The starting design is a 125-residue nanobody modelled against a ubiquitin-like domain-containing protein from Meloidogyne. It sits across the target's strands and their connecting loops, mainly using CDR2 and CDR3.

Target: MPTIELRTITQQSFELEVENSETILQLKQKIAENKGGKDFPVDGQKLIYNGKVLEDNKTIGEVNVAAGKFIVVMVVKKAAPKASVTEATTTSEEKKIYYSRSKKRGDTNK

Starting binder: QVQLVESGGGSVQAGGSLRLSCAASGKLSSNYLVGWFRQAPGKEREGVAALFIRYGLIYYADSVKGRFTVSLDNAKNTVYLQMNSLKPEDTALYYCAALDLSNQGPGSGPSWSYWGQGTQVTVSA

Predicted starting complex, target first:
């Protein structure tokens, strides 16, 4: 039975049993069930492996987490007013780290 | 190898503002997660904010959300924590830390690979 190690950015570690056919979205649901949906809401979770944010429609098998590796769970919340949650172009300053709009969901709520 | 040096701490009255800086000696590649932590006397260290550089993804702890802003100046290789509307409960030693997210192995150390020495923030009522 595949087991995935997860770590939060606050250095908490836990493991979940998964199937290779399960999607990243299903994994996020398991995380919310395990850690609490208030602190780990599914729609706020970003799962990071090998420097990349995992897409909801990928399967565990496609990600192919190597033995002894872990996935980082990051819960993304609204940025402070200076970082602007509404648009990426709120200032003329070079704030490349404010956020990158994903190709899929960049403009839905502008 | 990355070395981190925090600065910008100090004393301020409640409601005031401070900006902390975390200068890195080595280049912070896009794969880095840079985080701010704090530890008050008699309490455990807690994560305050974090930035995943490649995607611009930002985390804030609920206790600081809306008051703190994290940002990066690539030219200066420096991550900032802007702290507004400071409260006495924000008093702590603040640490900058970094983690290379392209290398997420079990390792013997903590998940965050590099730590600064800390800078003190004191907020008086």
């Amino acid at each position: 039975m595949p087991t995935i190690e997860l770590r939060t950015i606050t250095q908490q570690s836990f493991e979940l049993e998964v199937e290779n056919s399960e999607t990243i979205l299903q994994l996020k649901q398991k995380i919310a069930e395990n850690k609490g949906g208030k602190d780990f809401p599914v729609d706020g979770q970003k799962l990071i492996y090998n420097g990349k944010v995992l897409e909801d429609n990928k399967t565990i098998g496609e990600v192919n987490v190597a033995a002894g590796k872990f996935i980082v769970v990051m819960v993304v919340k609204k940025a402070a007013p200076k970082a602007s949650v509404t648009e990426a172009t709120t200032t003329s300053e070079e704030k490349k780290i404010y956020y990158s709009r994903s190709k899929k969901r960049g403009d839905t709520n502008k | 190898q990355v070395q981190l040096v925090e600065s910008g701490g100090g004393s301020v009255q409640a409601g005031g503002s401070l900006r902390l800086s975390c200068a890195a000696s080595g280049k912070l590649s896009s794969n880095y997660l840079v985080g701010w932590f704090r530890q008050a006397p008699g309490k455990e260290r807690e994560g305050v904010a974090a930035l995943f550089i490649r995607y611009g993804l930002i985390y804030y702890a609920d206790s600081v959300k809306g008051r703190f802003t994290v940002s990066l100046d690539n030219a200066k290789n420096t991550v900032y924590l802007q702290m507004n509307s400071l409260k006495p409960e924000d008093t702590a030693l603040y640490y900058c830390a970094a983690l290379d997210l392209s290398n997420q192995g079990p390792g013997s150390g903590p998940s965050w690979s590099y730590w600064g020495q800390g800078t003190q923030v004191t907020v008086s009522a």

Numbering runs sequentially along each chain, without an antibody scheme. The binder's L33, F52, L57, Y59 and L101 cover a largely hydrophobic target surface formed by I9, I48, V72, M74 and V76. Binder Y55 and Q104 hydrogen-bond to the target's backbone, while W112 and W115 lie against target Q11.

All structures and binding changes here are computed, not measured. Each mutant is built on, and compared with, the best design so far, called the baseline.

## Mutant 1: F52G, G105Y, S111G

F52 in CDR2 rests on target I48, G51 and M74. In CDR3, G105 only grazes target G68, K69 and F70, and S111 grazes R7 and Q11. With these edits introduced, predicted affinity falls. No reliable pose emerges. Removing the ring at 52 probably leaves a hydrophobic gap, though the other edits may contribute.

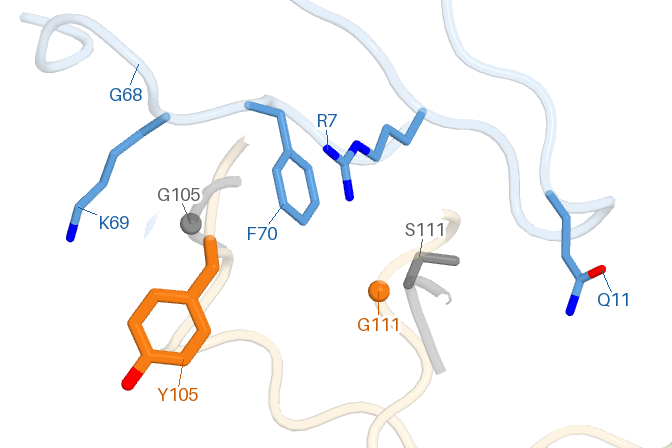
G105Y and S111G near target R7, Q11, K69 and F70, with old side chains gray, new ones orange and target residues blue. Each close-up shows one of several predicted models, with close polar atoms joined by dashes; the text counts only contacts that most of the models share.

## Mutant 2: S102L

S102 in CDR3 makes only glancing contact with target N50 and G51. Introducing S102L leaves predicted affinity about the same. The pose shifts and leucine settles against N50, but that polar residue presumably offers a hydrocarbon little reward. The baseline stays.

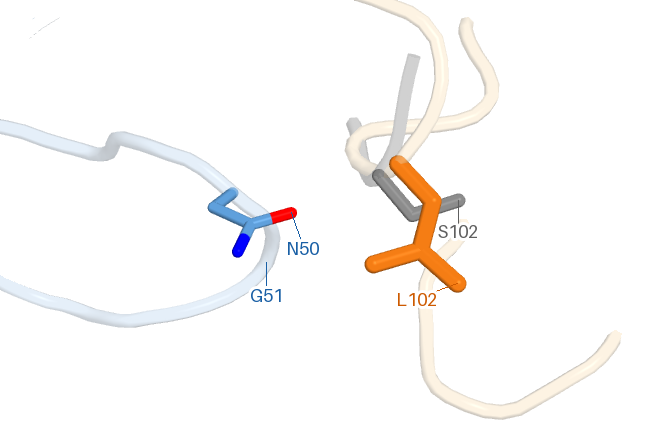
S102L beside target N50 and G51.

## Mutant 3: R54P, L57K, Y59F

In CDR2, R54 hydrogen-bonds to the backbone of target G51, L57 lies on K46, M74 and V76, and Y59 on I9, M74 and V75. Here the edits lower predicted binding sharply. The complex cannot be placed with confidence. Lysine would bring positive charge close to target K46, and proline could distort the loop, but neither is tested alone.

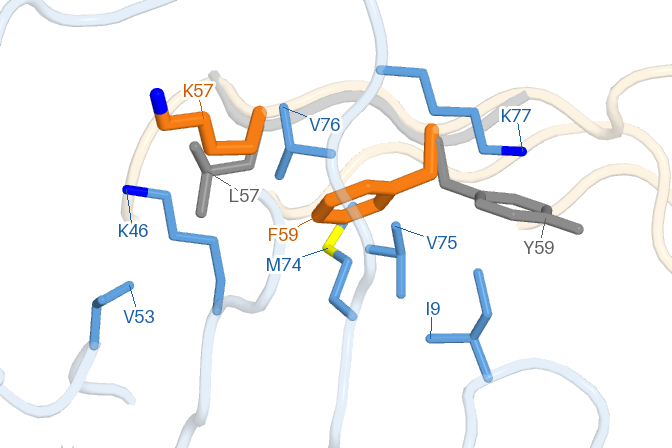
Y59F and L57K, laid onto the earlier pose, near target I9, K46, M74 and V76.

## Mutant 4: F52W

This edit enlarges the ring that covers target I48, G51 and M74. Relative to the baseline, predicted binding deteriorates. There is no dependable pose to inspect, but the edit stands alone, so tryptophan itself is disfavored. The likely reason is that the space fits a phenyl ring better than a bulkier indole.

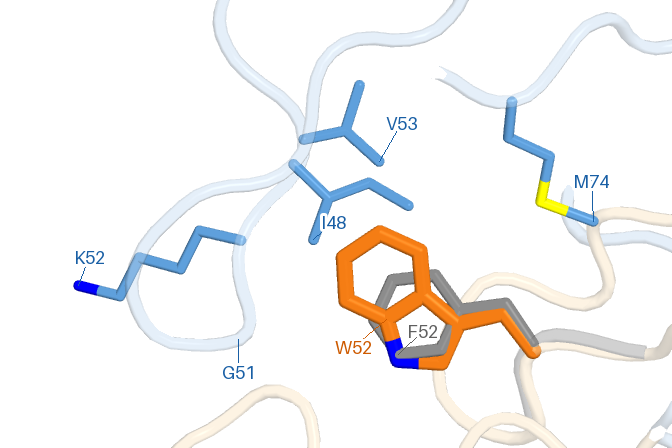
F52W, laid onto the earlier pose, among target I48, G51, V53 and M74.

## Mutant 5: F52R, I53K, R54G

F52 covers the target's I48 and M74, I53 has no consistent partner, and R54 bonds to the target backbone at G51. The prediction is a large regression from the baseline. The pose is uncertain. Arginine at 52 would be costly to bury against nonpolar side chains, although all three CDR2 edits could matter.

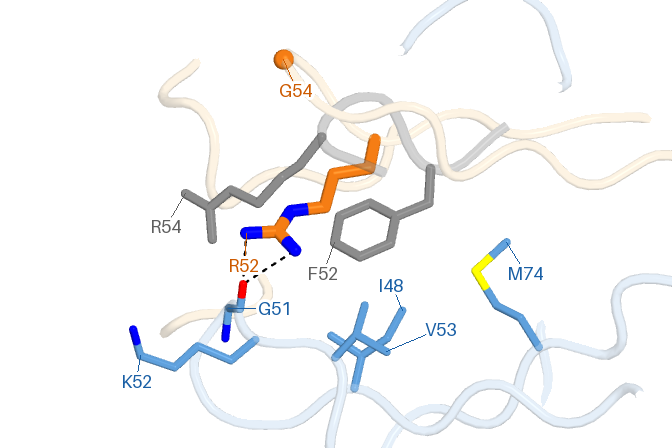
F52R and R54G near target I48, G51, V53 and M74.

## Mutant 6: N31L

N31 in CDR1 just brushes target G51. Against the target, the N31L mutant is predicted to perform on par with the baseline. Leucine makes fuller contact with G51, but the pose moves and binder Q104 leaves target V72. Gain and loss may cancel, and the edit is not kept.

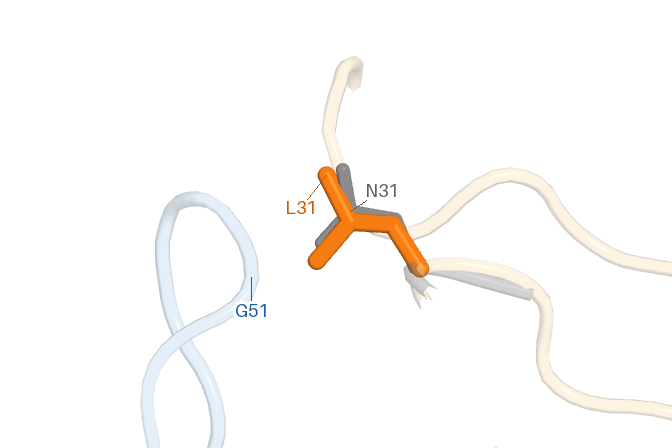
N31L beside target G51, with the old binder laid onto the new pose.

## Mutant 7: R54I, Y55P, N103K

R54 bonds to the backbone of target G51. Y55 leans on target K52 and V53 and bonds to the V53 backbone, while N103 in CDR3 skims K69. With these edits in place, modelled affinity falls. No trustworthy pose results. Plausibly CDR2 loses its hold on the strand, or the new lysine repels target K69.

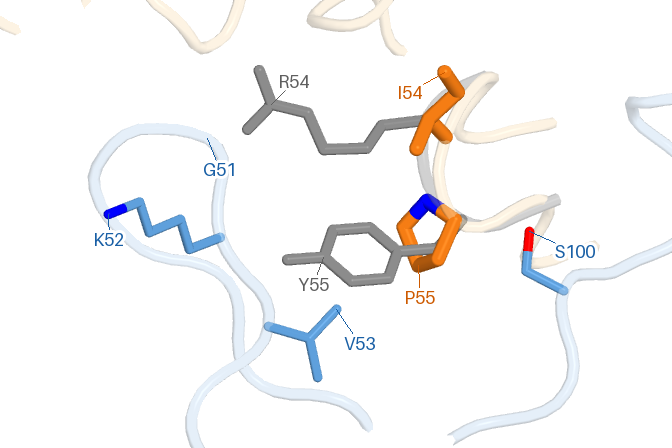
Y55P and R54I, laid onto the earlier pose, near target G51, K52 and V53.

## Mutant 8: L57N

L57 nestles among target K46, M74 and V76. Introducing L57N greatly decreases predicted affinity. The model finds no convincing pose. Asparagine is close to leucine in size, so polarity is the likely problem: methionine and valine side chains offer its amide little to replace the water it would lose.

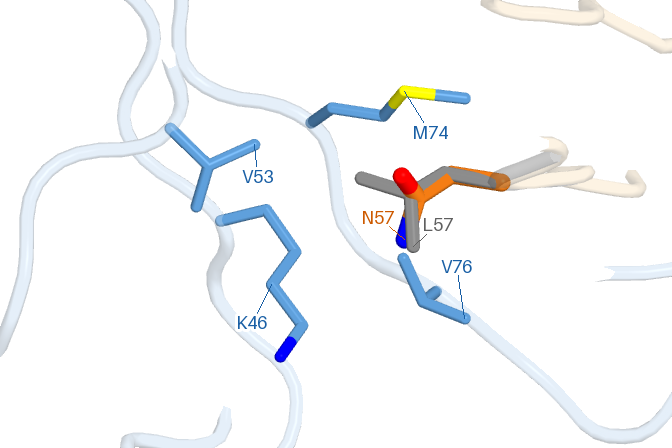
L57N, laid onto the earlier pose, among target K46, V53, M74 and V76.

## Mutant 9: L101T

L101 in CDR3 touches target I48 and V72, and its backbone hydrogen-bonds to that of G51. Here L101T raises predicted binding substantially, and the mutant becomes the baseline.

Threonine gives up V72, keeps I48, and pairs its backbone with both N50 and G51. The pose shifts: binder L33 reaches target I48, A50 reaches I9, and the G107 backbone bonds to R7, while Q104 loses its bond to N50. The smaller, branched side chain probably lets the loop seat more closely against the target's turn.

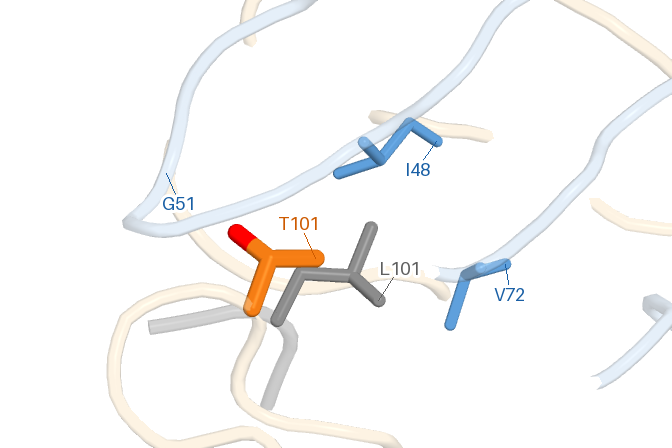
L101T with target I48, G51 and V72.

## Mutant 10: R54Q, L57F, G109I

R54 bonds to target G51, L57 covers K46, M74 and V76, and the backbone of G109 in CDR3 bonds to R7. Relative to the new baseline, predicted binding deteriorates badly.

F57 adds target V53 and I109 keeps the R7 bond, but Q54 loses the bond to G51. Binder L33, A50 and N103 also let go of target I48, I9 and K69, respectively. These scattered losses seem to outweigh the ring's extra reach, with no single edit clearly responsible.

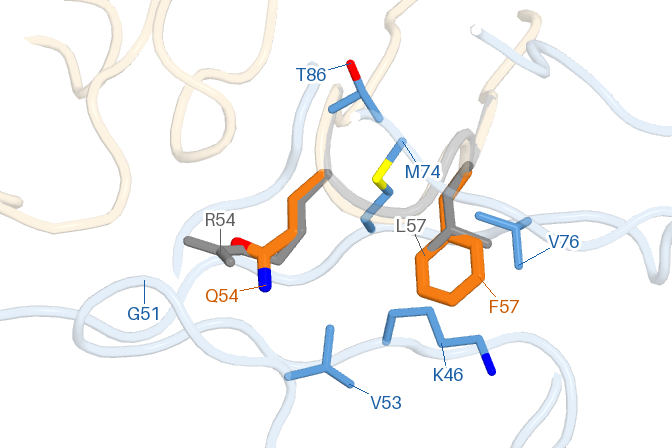
L57F and R54Q near target K46, G51, V53 and M74, with the old binder laid onto the new pose.

## Mutant 11: P106R, S111T, W112F

In CDR3, P106 lightly touches target R7, G68 and F70, and S111 hydrogen-bonds to R7. W112 lies on I9 and Q11 and bonds to the I9 backbone. The prediction is an improvement on the baseline, and all three edits carry forward.

In a shifted pose, T111 rests on target R7 and hydrogen-bonds to Q11 and the T8 backbone. F112 stays on I9 and bonds to Q11 through its backbone, while R106 merely grazes F70. The binder's P110 backbone picks up R7, though L33 leaves I48. The richer network around 111 is a plausible explanation, but no edit is isolated.

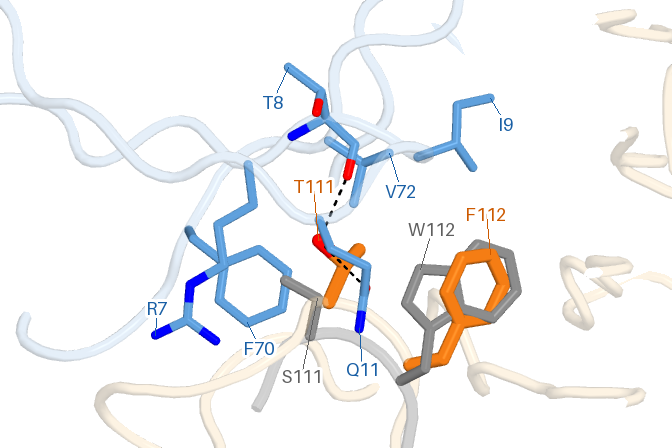
S111T and W112F near target R7, T8, I9 and Q11, with the old binder laid onto the new pose.

## Mutant 12: F52Y, L57K, F112Y

F52 now covers target I48, V53 and M74, L57 covers K46, M74 and V76, and F112 sits on I9. This mutant is predicted to perform far worse than the baseline.

The tyrosines gain hydrogen bonds to the target backbone at G51 and I9. K57, however, loses V76 and sits near the like charge of target K46. As the pose shifts, binder Y55, P110 and T111 each lose a hydrogen bond. Lysine is the natural suspect, given the predicted cost of asparagine here.

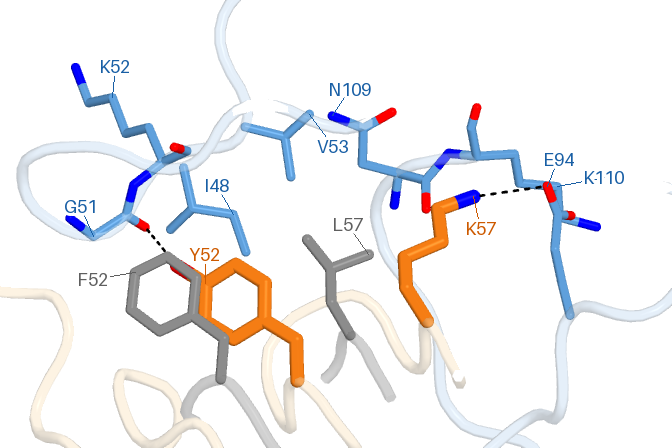
L57K and F52Y with target I48, G51, K52, V53 and N109.

## Mutant 13: L57Y, S102T, G107K

L57 lies on target K46, M74 and V76, while S102 brushes N50 and G51, and G107 brushes R7. With these edits introduced, predicted affinity holds steady, so the baseline stays.

The pose adjusts, with Y57 keeping leucine's partners and adding target V53, and binder L33 regaining I48. T102 remains peripheral and K107 finds no lasting partner. Position 57 can apparently accommodate a ring, so bulk alone is unlikely to explain mutant 10.

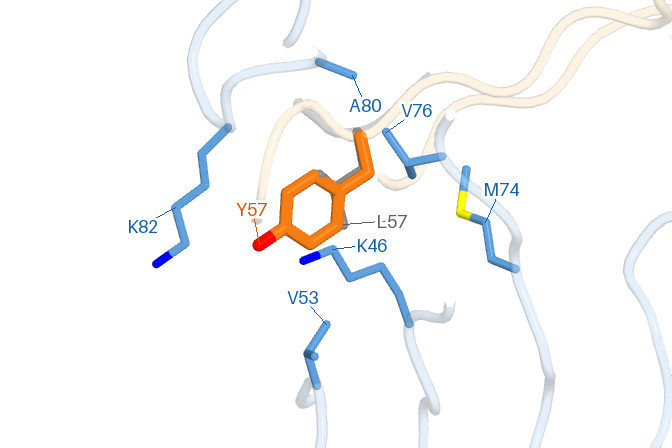
L57Y among target K46, V53, M74 and V76, with the old binder laid onto the new pose.

## Mutant 14: F112S

F112 rests on target I9, with its backbone bonded to Q11. Introducing F112S decreases predicted affinity steeply. Serine holds no stable contact and the pose moves. Binder P110 and T111 lose contacts with target R7, and Y59 leaves T10. The ring probably anchors this stretch of CDR3, positioning its neighbors as well as covering I9.

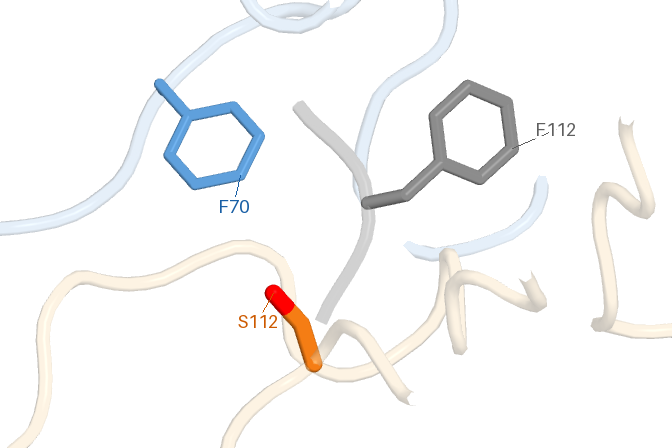
F112S with target F70, with the old binder laid onto the new pose.

## Mutant 15: R54S, Y59D, G105E

R54 bonds to target G51, Y59 covers I9, T10 and M74, and G105 skims G68, K69 and F70. Here the edits lower predicted binding.

E105 forms a salt bridge with target K69, but S54 drops the G51 bond and D59 puts a carboxylate against I9, M74 and V75. The pose shifts, costing binder P110 and T111 hydrogen bonds. Those losses and the poorly placed charge may mask any benefit from the bridge.

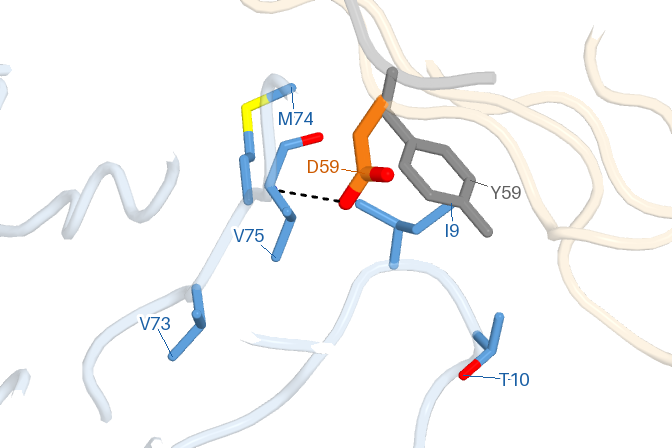
Y59D near target I9, T10, M74 and V75.

## Mutant 16: L33I, I58T, G105D

L33 in CDR1 touches target M74. I58 in CDR2 sits at the fringe of M74, V75 and V76, and G105 at the fringe of G68, K69 and F70. Relative to the baseline, predicted binding improves, and all three edits are kept.

D105 forms a salt bridge with target K69, I33 switches to I9, and the binder's framework F37 gains T10. T58 stays marginal. The charge pair is an appealing explanation, this time with R54 and Y59 intact, but the repacking could contribute too.

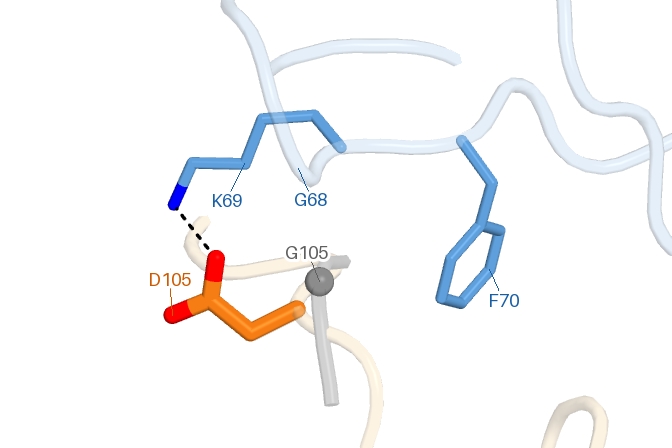
G105D beside target G68, K69 and F70, with the old binder laid onto the new pose.

## Mutant 17: A50E, Y59K, L99K

A50 in CDR2 grazes target I9 and M74, Y59 covers I9, T10 and M74, and L99 in CDR3 grazes F70 and V72. The prediction is a severe regression from the baseline. No pose is reliable. Each edit puts a charge beside hydrophobic target residues, which probably makes burial expensive even where the old contact was light.

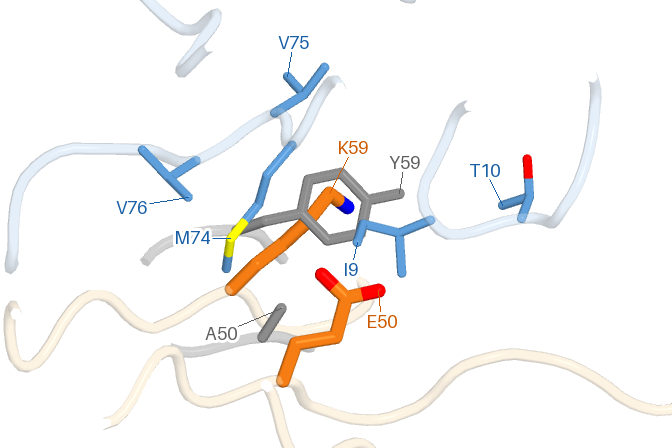
Y59K and A50E near target I9, T10, M74 and V75.

## Mutant 18: T58V

T58 has only faint contact with target M74, V75 and V76. The T58V mutant is predicted to perform on par with the baseline and is not kept. Valine is just as peripheral, suggesting that the hydroxyl matters little.

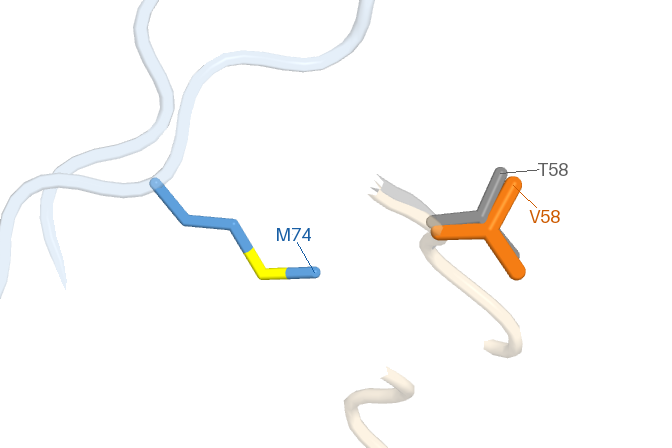
T58V beside target M74.

## The final design and the target's preferences

The best design is mutant 16, carrying L33I, I58T, L101T, G105D, P106R, S111T and W112F. It is predicted to bind far better than the start, with a confidently modelled interface.

Final binder: QVQLVESGGGSVQAGGSLRLSCAASGKLSSNYIVGWFRQAPGKEREGVAALFIRYGLTYYADSVKGRFTVSLDNAKNTVYLQMNSLKPEDTALYYCAALDTSNQDRGSGPTFSYWGQGTQVTVSA

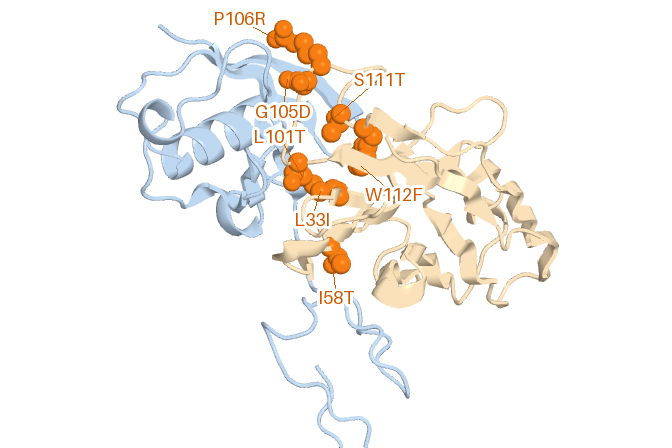
The final complex, with the target pale blue, the binder pale orange and side chains that differ from the start as orange spheres.

The predictions favor a hydrophobic cover over the target's I9, I48, V53, M74 and V76. On the binder, that means phenylalanine at 52, leucine or perhaps tyrosine at 57, and an aromatic ring at 112. Y59 appears worth keeping, though it is never changed alone.

Around that cover, the predictions favor hydrogen bonds to the target's backbone: binder R54 to G51, Y55 to V53, Q104 to I48 and F70, and T111 to T8. Threonine at 101, bonding through its backbone to target N50 and G51, is the clearest single gain. Charge fits at the rim, where binder D105 pairs with target K69 and, in the final model, R106 with E5, although neither is tested alone.

The predictions disfavor tryptophan at binder position 52, a small polar residue at 57 or 112, and combinations that push charges into the hydrophobic center. Extra contact at 31 or 102, or a valine at 58, brings no predicted benefit.